The target was the nucleic acid binding OB-fold tRNA/helicase-type protein from Methanococcus maripaludis.

Target sequence: MYNLQKIGEIDQSLIENKIAIIGTVIGLENDENYDKLEIEDASGKIIISKDKSVKLTTGSRILAFGTLKITPKGLIIFSEAIVDISESSPKLLGKFMEKIKNYEI

Starting antibody Fv, numbered sequentially along each chain: VH: EVQLVESGGGLVQPGGSLRLSCAASGFPISYSDTHWVRQAPGKGLEWVAYINFGSSGTSYADSVKGRFTISADTSKNTAYLQMNSLRAEDTAVYYCARLYVLQNGPNTPQNLTLKFYWGQGTLVTVSS VL: DIQMTQSPSSLSASVGDRVTITCRASQSIYDSLAWYQQKPGKAPKLLIYSEGILSSGVPSRFSGSRSGTDFTLTISSLQPEDFATYYCQQGFSRPRTFGQGTKVEIK

Modelled complex:
Amino acid sequence: MYNLQKIGEIDQSLIENKIAIIGTVIGLENDENYDKLEIEDASGKIIISKDKSVKLTTGSRILAFGTLKITPKGLIIFSEAIVDISESSPKLLGKFMEKIKNYEI
Amino acid sequence: EVQLVESGGGLVQPGGSLRLSCAASGFPISYSDTHWVRQAPGKGLEWVAYINFGSSGTSYADSVKGRFTISADTSKNTAYLQMNSLRAEDTAVYYCARLYVLQNGPNTPQNLTLKFYWGQGTLVTVSS
Amino acid sequence: DIQMTQSPSSLSASVGDRVTITCRASQSIYDSLAWYQQKPGKAPKLLIYSEGILSSGVPSRFSGSRSGTDFTLTISSLQPEDFATYYCQQGFSRPRTFGQGTKVEIK
Repeated sequence: MYNLQKIGEIDQSLIENKIAIIGTVIGLENDENYDKLEIEDASGKIIISKDKSVKLTTGSRILAFGTLKITPKGLIIFSEAIVDISESSPKLLGKFMEKIKNYEI
Repeated sequence: EVQLVESGGGLVQPGGSLRLSCAASGFPISYSDTHWVRQAPGKGLEWVAYINFGSSGTSYADSVKGRFTISADTSKNTAYLQMNSLRAEDTAVYYCARLYVLQNGPNTPQNLTLKFYWGQGTLVTVSS
Repeated sequence: DIQMTQSPSSLSASVGDRVTITCRASQSIYDSLAWYQQKPGKAPKLLIYSEGILSSGVPSRFSGSRSGTDFTLTISSLQPEDFATYYCQQGFSRPRTFGQGTKVEIK
């Protein structure tokens, strides 16, 4: 079960928790086995590790689900699912997020 | 300065119960994850159970699910493993391990410090 | 469950040797791998976490690396105190499984 978090509210108390975030991709770094995204919302920035099969560009707006882990780069979300929501309205996204809080993934 | 002390091990008959304790000193139990790891004689390490005090989440290895319960008492800075319906294959040294994360500011590498602690272990023998 | 396949099961080496131990995850675990050292009658000691970060007080002769789902612990110049059993553990998902262990023995 995933809880939606503002990026700036993510701290050590959430390590190993399943979390969801919404934000804009502001950076992308490729690696041999997985890629890293830098994601920004109004409250802060965070790095997400993602599967290479997920294709995203800088400027994409995303909804990401994952587990918070402690790493040498800080607290990072190891993603389990990423949804590109660049074309979603704020109102529709709000309704979608209410339904997701009630679903198991 | 920082210590984890396991206690509560001993000899017990199959079907019996024991309660292990993992008391910490020198750091608070808050913002720490507690793991129980066991090692049967001459065997490797086996993860047993986990409690995250930030979320109160718990998790168990399949081999102990329904028989073991992990809990914590923050006022005593102590985690517990209640072991019921014990079997011969539960015979092992039980270690308490804690990951504690110190955060001094925004989420950046410079503001995060990990501390990993292991106890010395407590022996549980299940024998008829 | 994620299986961690560790190799070799044991090895014999002399002081000064370079020793490598490998651990393969059955699926992607990102960088979530730790290495432990255990001497007889003692609790495990964390050497490396997050694939390649040395725990506090661990000598620089220990290093970790990754290629895909293959993780390697390297001891660049084996010392007398390094004869022990070494375990990997994945921290990506529960249960947080260990490798079978590698016993490093004096030749």

All structures and binding effects here were computed rather than measured, and could be mistaken.

## Trial 1

VH G54A, VH P109L and VL I53Y replaced residues that grazed target S13, packed against target K73 and rested on target P72, respectively. With these adopted, the binder was predicted to bind more loosely than the starting design, which remained the baseline. No reliable pose emerged to explain why.

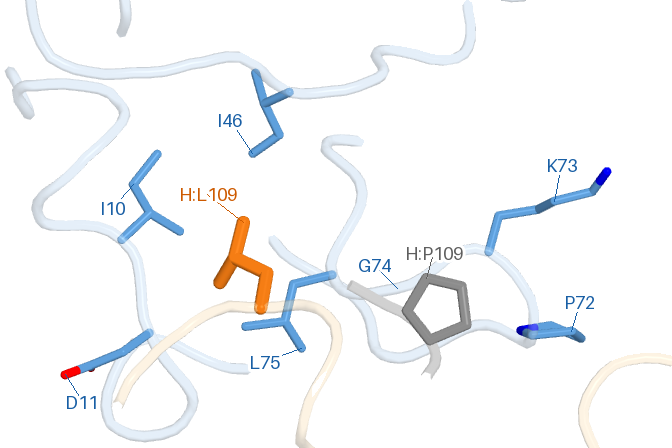
VH P109L overlaid on the earlier pose near target K73, with the old side chain gray, the new one orange and target residues blue. Only one of the repeated predictions is pictured each time, with dashes for its possible hydrogen bonds; the text counts only contacts that most of the models share.

## Trial 2

VH Q103F, N107P and L112V all fell in CDR-H3. Q103 had contacted target D11 and Q12, and N107 target L75, each making a hydrogen bond to the target backbone, while L112 lay against target I70, G74 and L75. In silico, the set lowered affinity. The new contacts were uncertain, but neither phenylalanine nor proline has a side chain able to make those bonds, a plausible cost.

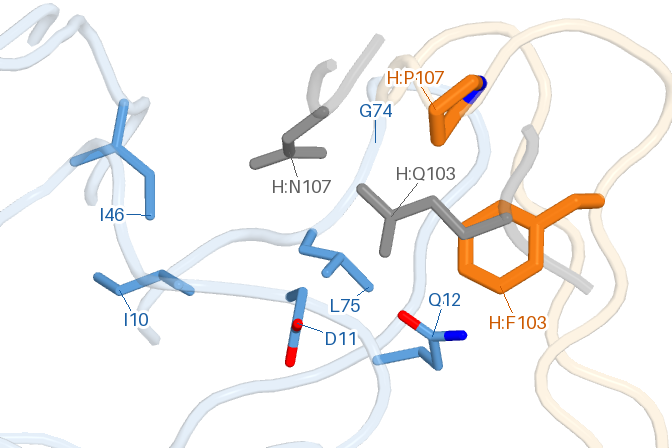
VH Q103F and N107P overlaid on the earlier pose near target Q12 and L75.

## Trial 3

VH P109D and VL I53L changed the residues against target K73 and P72, while VL D31M removed a hydrogen-bond partner of target Y34. The predicted outcome against the baseline was a loss. Without a dependable pose, the cause stayed open.

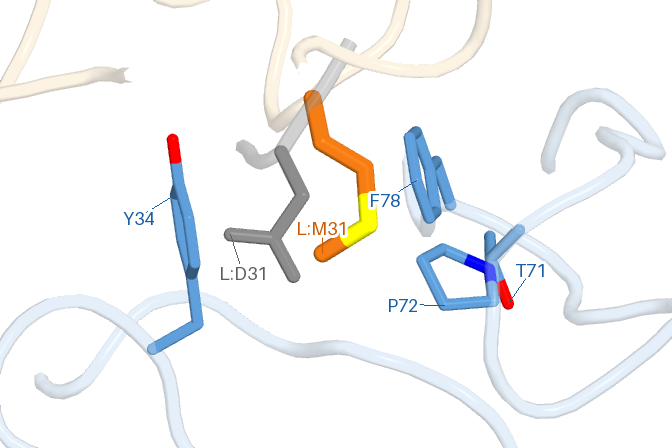
VL D31M with target Y34, P72 and F78.

## Trial 4

VL S50N and R94Q altered a serine against target P72 and an arginine that just reached target E16. Placed in the baseline, they left modelled binding about where it was and were not kept. Both new residues made the same contacts as the old, which probably explained the tie.

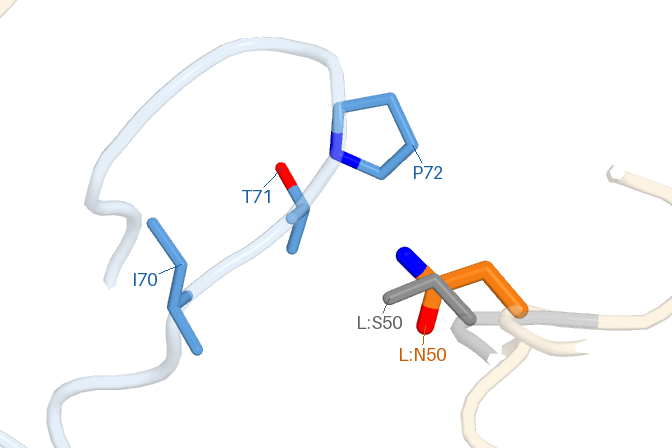
VL S50N with target I70, T71 and P72.

## Trial 5

VH N107V and P109H replaced the asparagine bonded to the target L75 backbone and the proline against target K73. The resulting binder was predicted to hold the target more loosely. Its placement was uncertain, though valine could not have kept that hydrogen bond, and removing proline may have loosened CDR-H3.

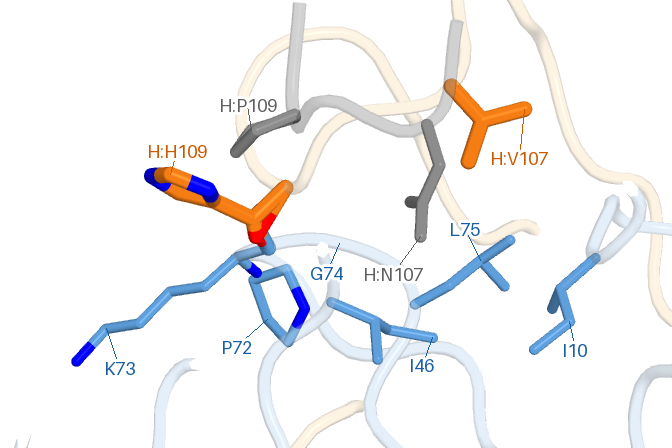
VH P109H and N107V with target K73, G74 and L75.

## Trial 6

This trial combined VH D33N, VH Y50L and VL I29N. The aspartate had skimmed target I15 and E16, the tyrosine had packed against E16, and the isoleucine had grazed target F78. Computed affinity fell, and there was no trustworthy structure to separate the three effects.

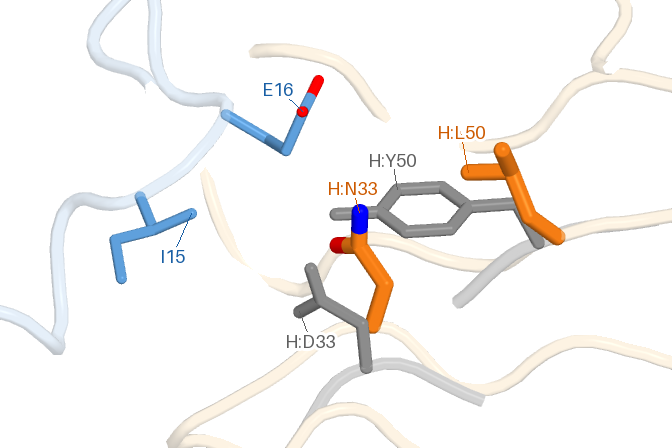
VH D33N and Y50L with target I15 and E16.

## Trial 7

VH D33W, N107Y and P109L put larger side chains at the faint contact with target I15 and E16, the backbone bond to target L75 and the contact with target K73. Relative to the baseline, the prediction was a loss. Crowding or a missing hydrogen bond could have contributed, but the pose was too uncertain to tell.

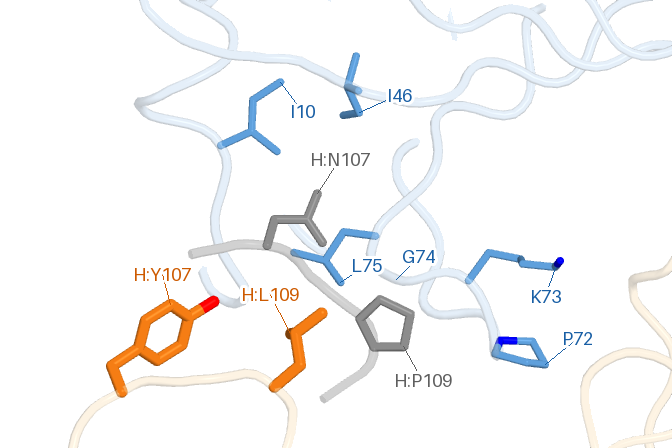
VH N107Y and P109L overlaid on the earlier pose near target K73 and L75.

## Trial 8

VH S55Q and N107M changed hydrogen-bond partners of target N17 and L75. Alongside them, VL Y30S removed a ring that lay across target Y34, S49, K50 and F78 and bonded to the S79 backbone. Together they shifted predicted binding unfavorably. No pose was convincing, although serine could hardly have covered the same surface as tyrosine.

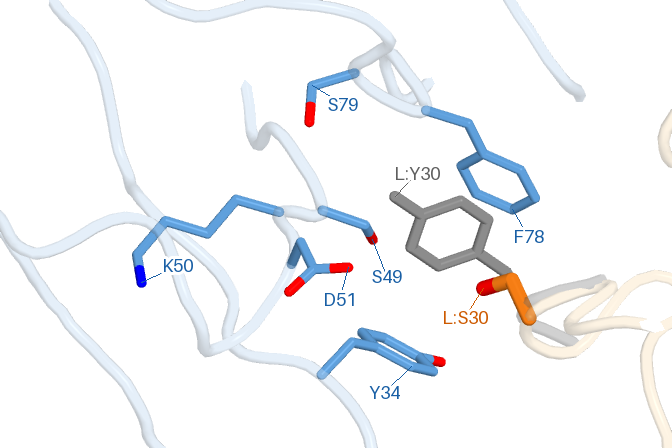
VL Y30S overlaid on the earlier pose near target Y34, S49, K50 and F78.

## Trial 9

VH D33F and N52Y introduced two aromatic rings. D33 had only brushed target I15 and E16, and N52 had hydrogen-bonded to the I15 backbone. Once the pair was adopted, the binder was predicted to bind more tightly, and it became the baseline.

VH F33 now packed against target I15 and E16, while VH Y52 lay on I15 and bonded to the target Q12 backbone. VH V101 also gained contact with target I70. Covering a hydrophobic isoleucine and removing a negative charge beside a glutamate were both plausible benefits, though neither replacement was tested alone.

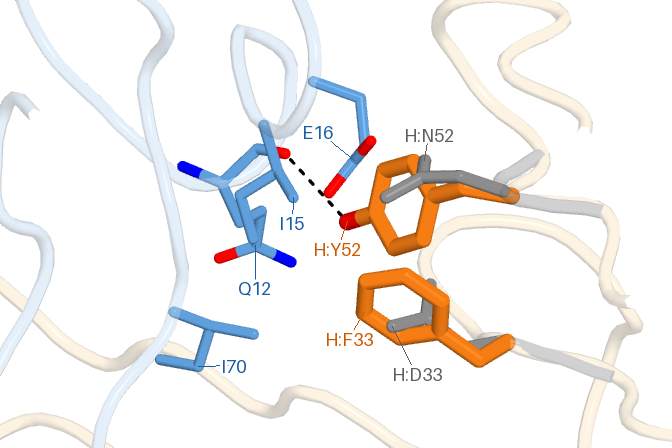
VH N52Y and D33F near target Q12, I15 and E16, with the old binder overlaid on the new pose.

## Trial 10

VH Y50R and L114Y replaced a tyrosine that by now hydrogen-bonded to target E16 and a leucine against target I70. In silico, the pair reduced affinity.

VH Y114 kept the I70 contact and added a bond to the target T71 backbone, but VH R50 scarcely reached target I15 and E16 and formed no salt bridge. VH Y52 also traded its packing on target I15 for S13. The losses around I15 and E16 may have outweighed the contacts gained elsewhere.

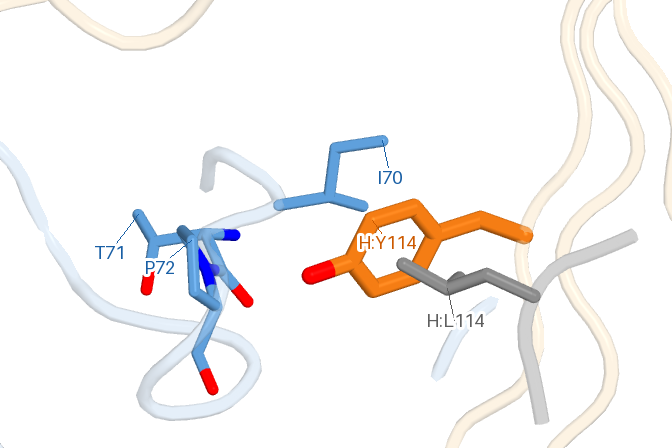
VH L114Y with target I70, T71 and P72.

## Trial 11

VH F33K replaced the ring on target I15 and E16, and VL S28I changed a residue with no steady target contact. The computed outcome against the baseline was a large loss. No reliable pose was found. Lysine might look like a partner for E16, but it probably made a poor cover for the hydrophobic I15.

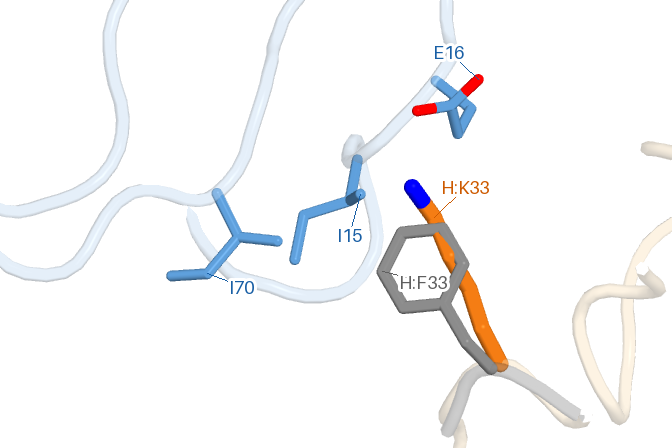
VH F33K overlaid on the earlier pose near target I15, E16 and I70.

## Trial 12

VH G57Q and N104L changed residues lacking stable target contacts, and VL I53Y changed one resting on target P72. In the baseline, they left predicted binding essentially unchanged and were not carried forward.

VH Q57 packed against target E16 and hydrogen-bonded to N17, VH L104 still had no partner, and VL Y53 stayed on P72. The new polar contact may have only repaid the cost of shedding water.

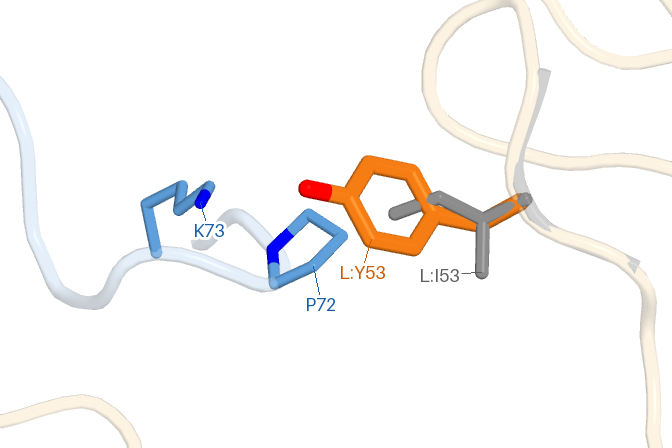
VL I53Y near target P72 and K73, with the old binder overlaid on the new pose.

## Trial 13

VH Y31V, Q103F and N104L came next. Y31 had covered target Q12 and S13, Q103 had contacted target D11 and bonded to the Q12 backbone, and N104 had no regular partner. This binder was predicted to bind far more loosely. Its contacts could not be assigned, but disturbing two partners of Q12 at once was a likely cause.

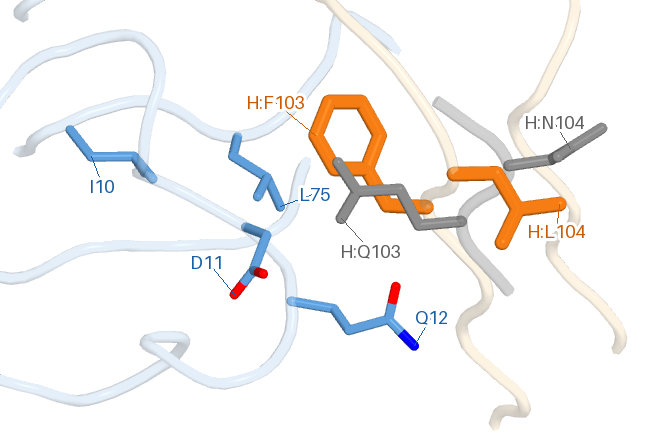
VH Q103F and N104L overlaid on the earlier pose near target D11 and Q12.

## Trial 14

VH Y52F removed the hydroxyl from the tyrosine that lay on target I15 and bonded to the Q12 backbone. It came with VH S55N, at a glancing contact with target N17, and VL S28D, at a position without steady contact. Computed affinity dropped sharply. The lost hydrogen bond was one candidate, but three replacements and an unresolved pose left that unproven.

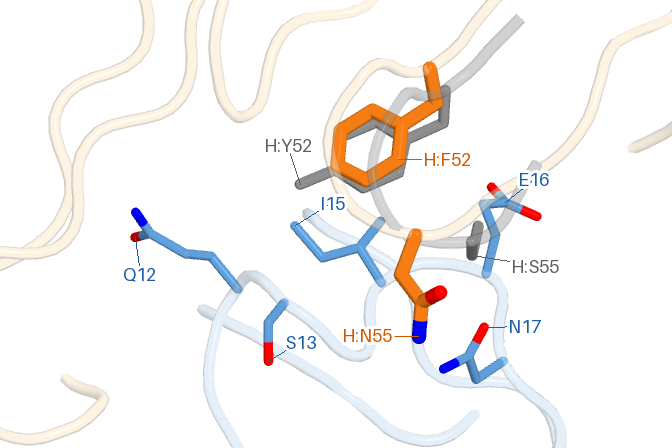
VH Y52F and S55N with target Q12, I15 and N17.

## Trial 15

VH Q103Y replaced the glutamine on target D11 and Q12, and VL D31V an aspartate that no longer contacted the target consistently. Compared with the baseline, the predicted result was a heavy loss. There was no credible pose, but all three variants with a ring at VH 103 had fared badly, hinting that the site preferred a slim, hydrogen-bonding amide.

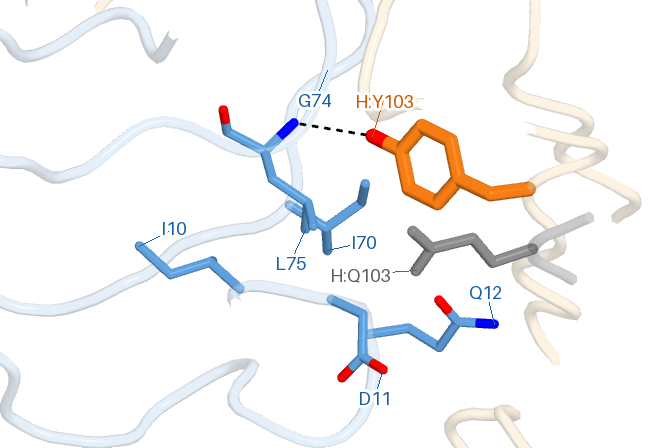
VH Q103Y with target D11, Q12 and L75.

## Trial 16

VH G54D was combined with VL S93D and R94G. VH G54 had grazed target S13, VL S93 had no stable partner, and VL R94 had just reached target E16. The set shifted modelled binding favorably and became the baseline.

VL D93 formed a salt bridge with target K69, while VH D54 and VL G94 made no steady contacts, and VL Y49 lost its packing on target P72. A less positive CDR-L3 may have suited that lysine, though no replacement was isolated.

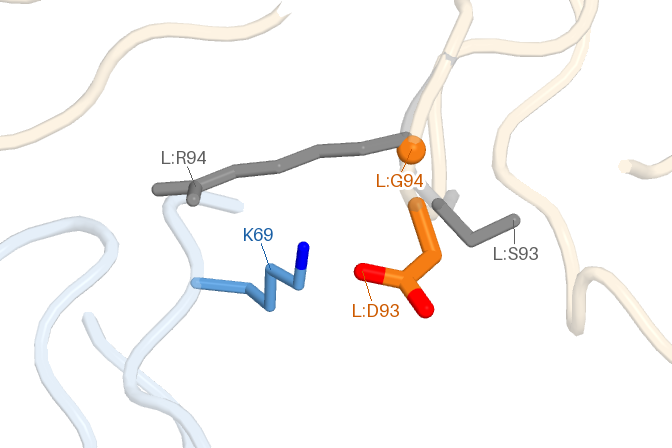
VL R94G and S93D near target K69, with the old binder overlaid on the new pose.

## Trial 17

VH G57Q, VL S32R and VL I53Y replaced a glycine that skimmed target E16, a serine without steady contact and the isoleucine on target P72. With them adopted, the binder was predicted to bind more tightly, and all three were kept.

VL R32 packed against target K69 and F78 and hydrogen-bonded to the I70 backbone. VH Q57 again engaged target E16 and N17, VL Y53 and Y49 lay on target P72, and the VL D93 salt bridge disappeared. The other two replacements had been part of the tie in trial 12, which suggested a role for arginine's long reach, but the backgrounds differed, so the gain belonged to the set.

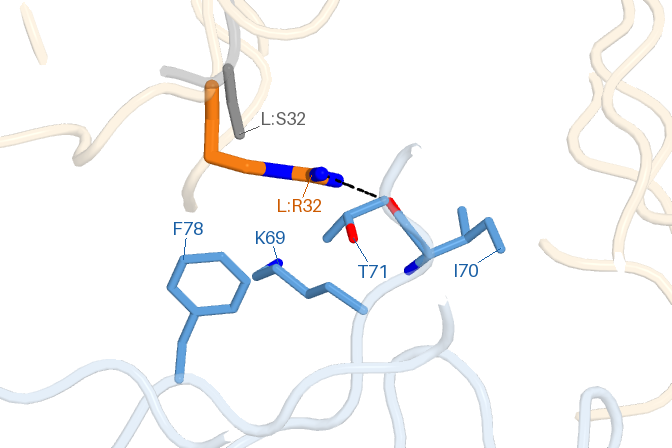
VL S32R with target K69, I70 and F78.

## What the predictions favored

The best design came from trial 17 and was predicted to bind far better than the start, with moderate confidence in its interface. It carried VH D33F, N52Y, G54D and G57Q, plus VL S32R, I53Y, S93D and R94G.

Final sequence: VH: EVQLVESGGGLVQPGGSLRLSCAASGFPISYSFTHWVRQAPGKGLEWVAYIYFDSSQTSYADSVKGRFTISADTSKNTAYLQMNSLRAEDTAVYYCARLYVLQNGPNTPQNLTLKFYWGQGTLVTVSS VL: DIQMTQSPSSLSASVGDRVTITCRASQSIYDRLAWYQQKPGKAPKLLIYSEGYLSSGVPSRFSGSRSGTDFTLTISSLQPEDFATYYCQQGFDGPRTFGQGTKVEIK

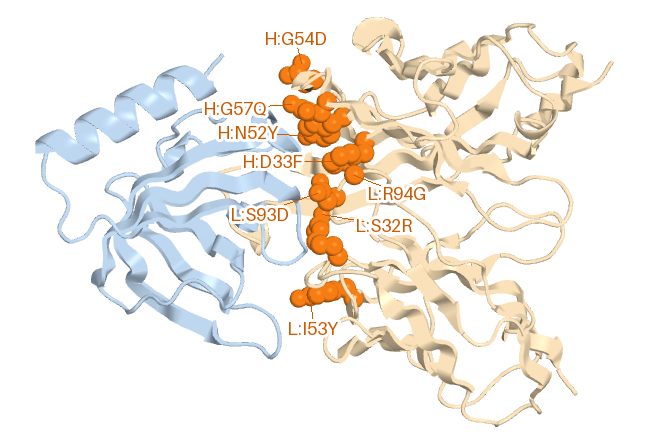
The whole final complex, with the target pale blue, the binder pale orange and side chains that differ from the start as orange spheres.

Since replacements always came in groups, preferences at single positions were inferences. Along target Q12 to N17, the predictions favored aromatic cover with neutral hydrogen-bonding groups: phenylalanine at VH 33, tyrosines at VH 31, 50 and 52, and glutamine at VH 103. Along target I70 to L75, they favored keeping the nonpolar VH V101, P109, L112 and L114, with VH N107 bonding to the backbone. Around target K69 and F78, they favored the rings of VL Y30 and F92, a long hydrogen-bond donor at VL 32 and a less positive CDR-L3. VL 50 and 53, over target P72, appeared more tolerant.

The predictions argued against placing positive residues at VH 33 or 50 merely because target E16 was nearby, shrinking the contacting tyrosines, or replacing side chains bonded to the target backbone with nonpolar ones.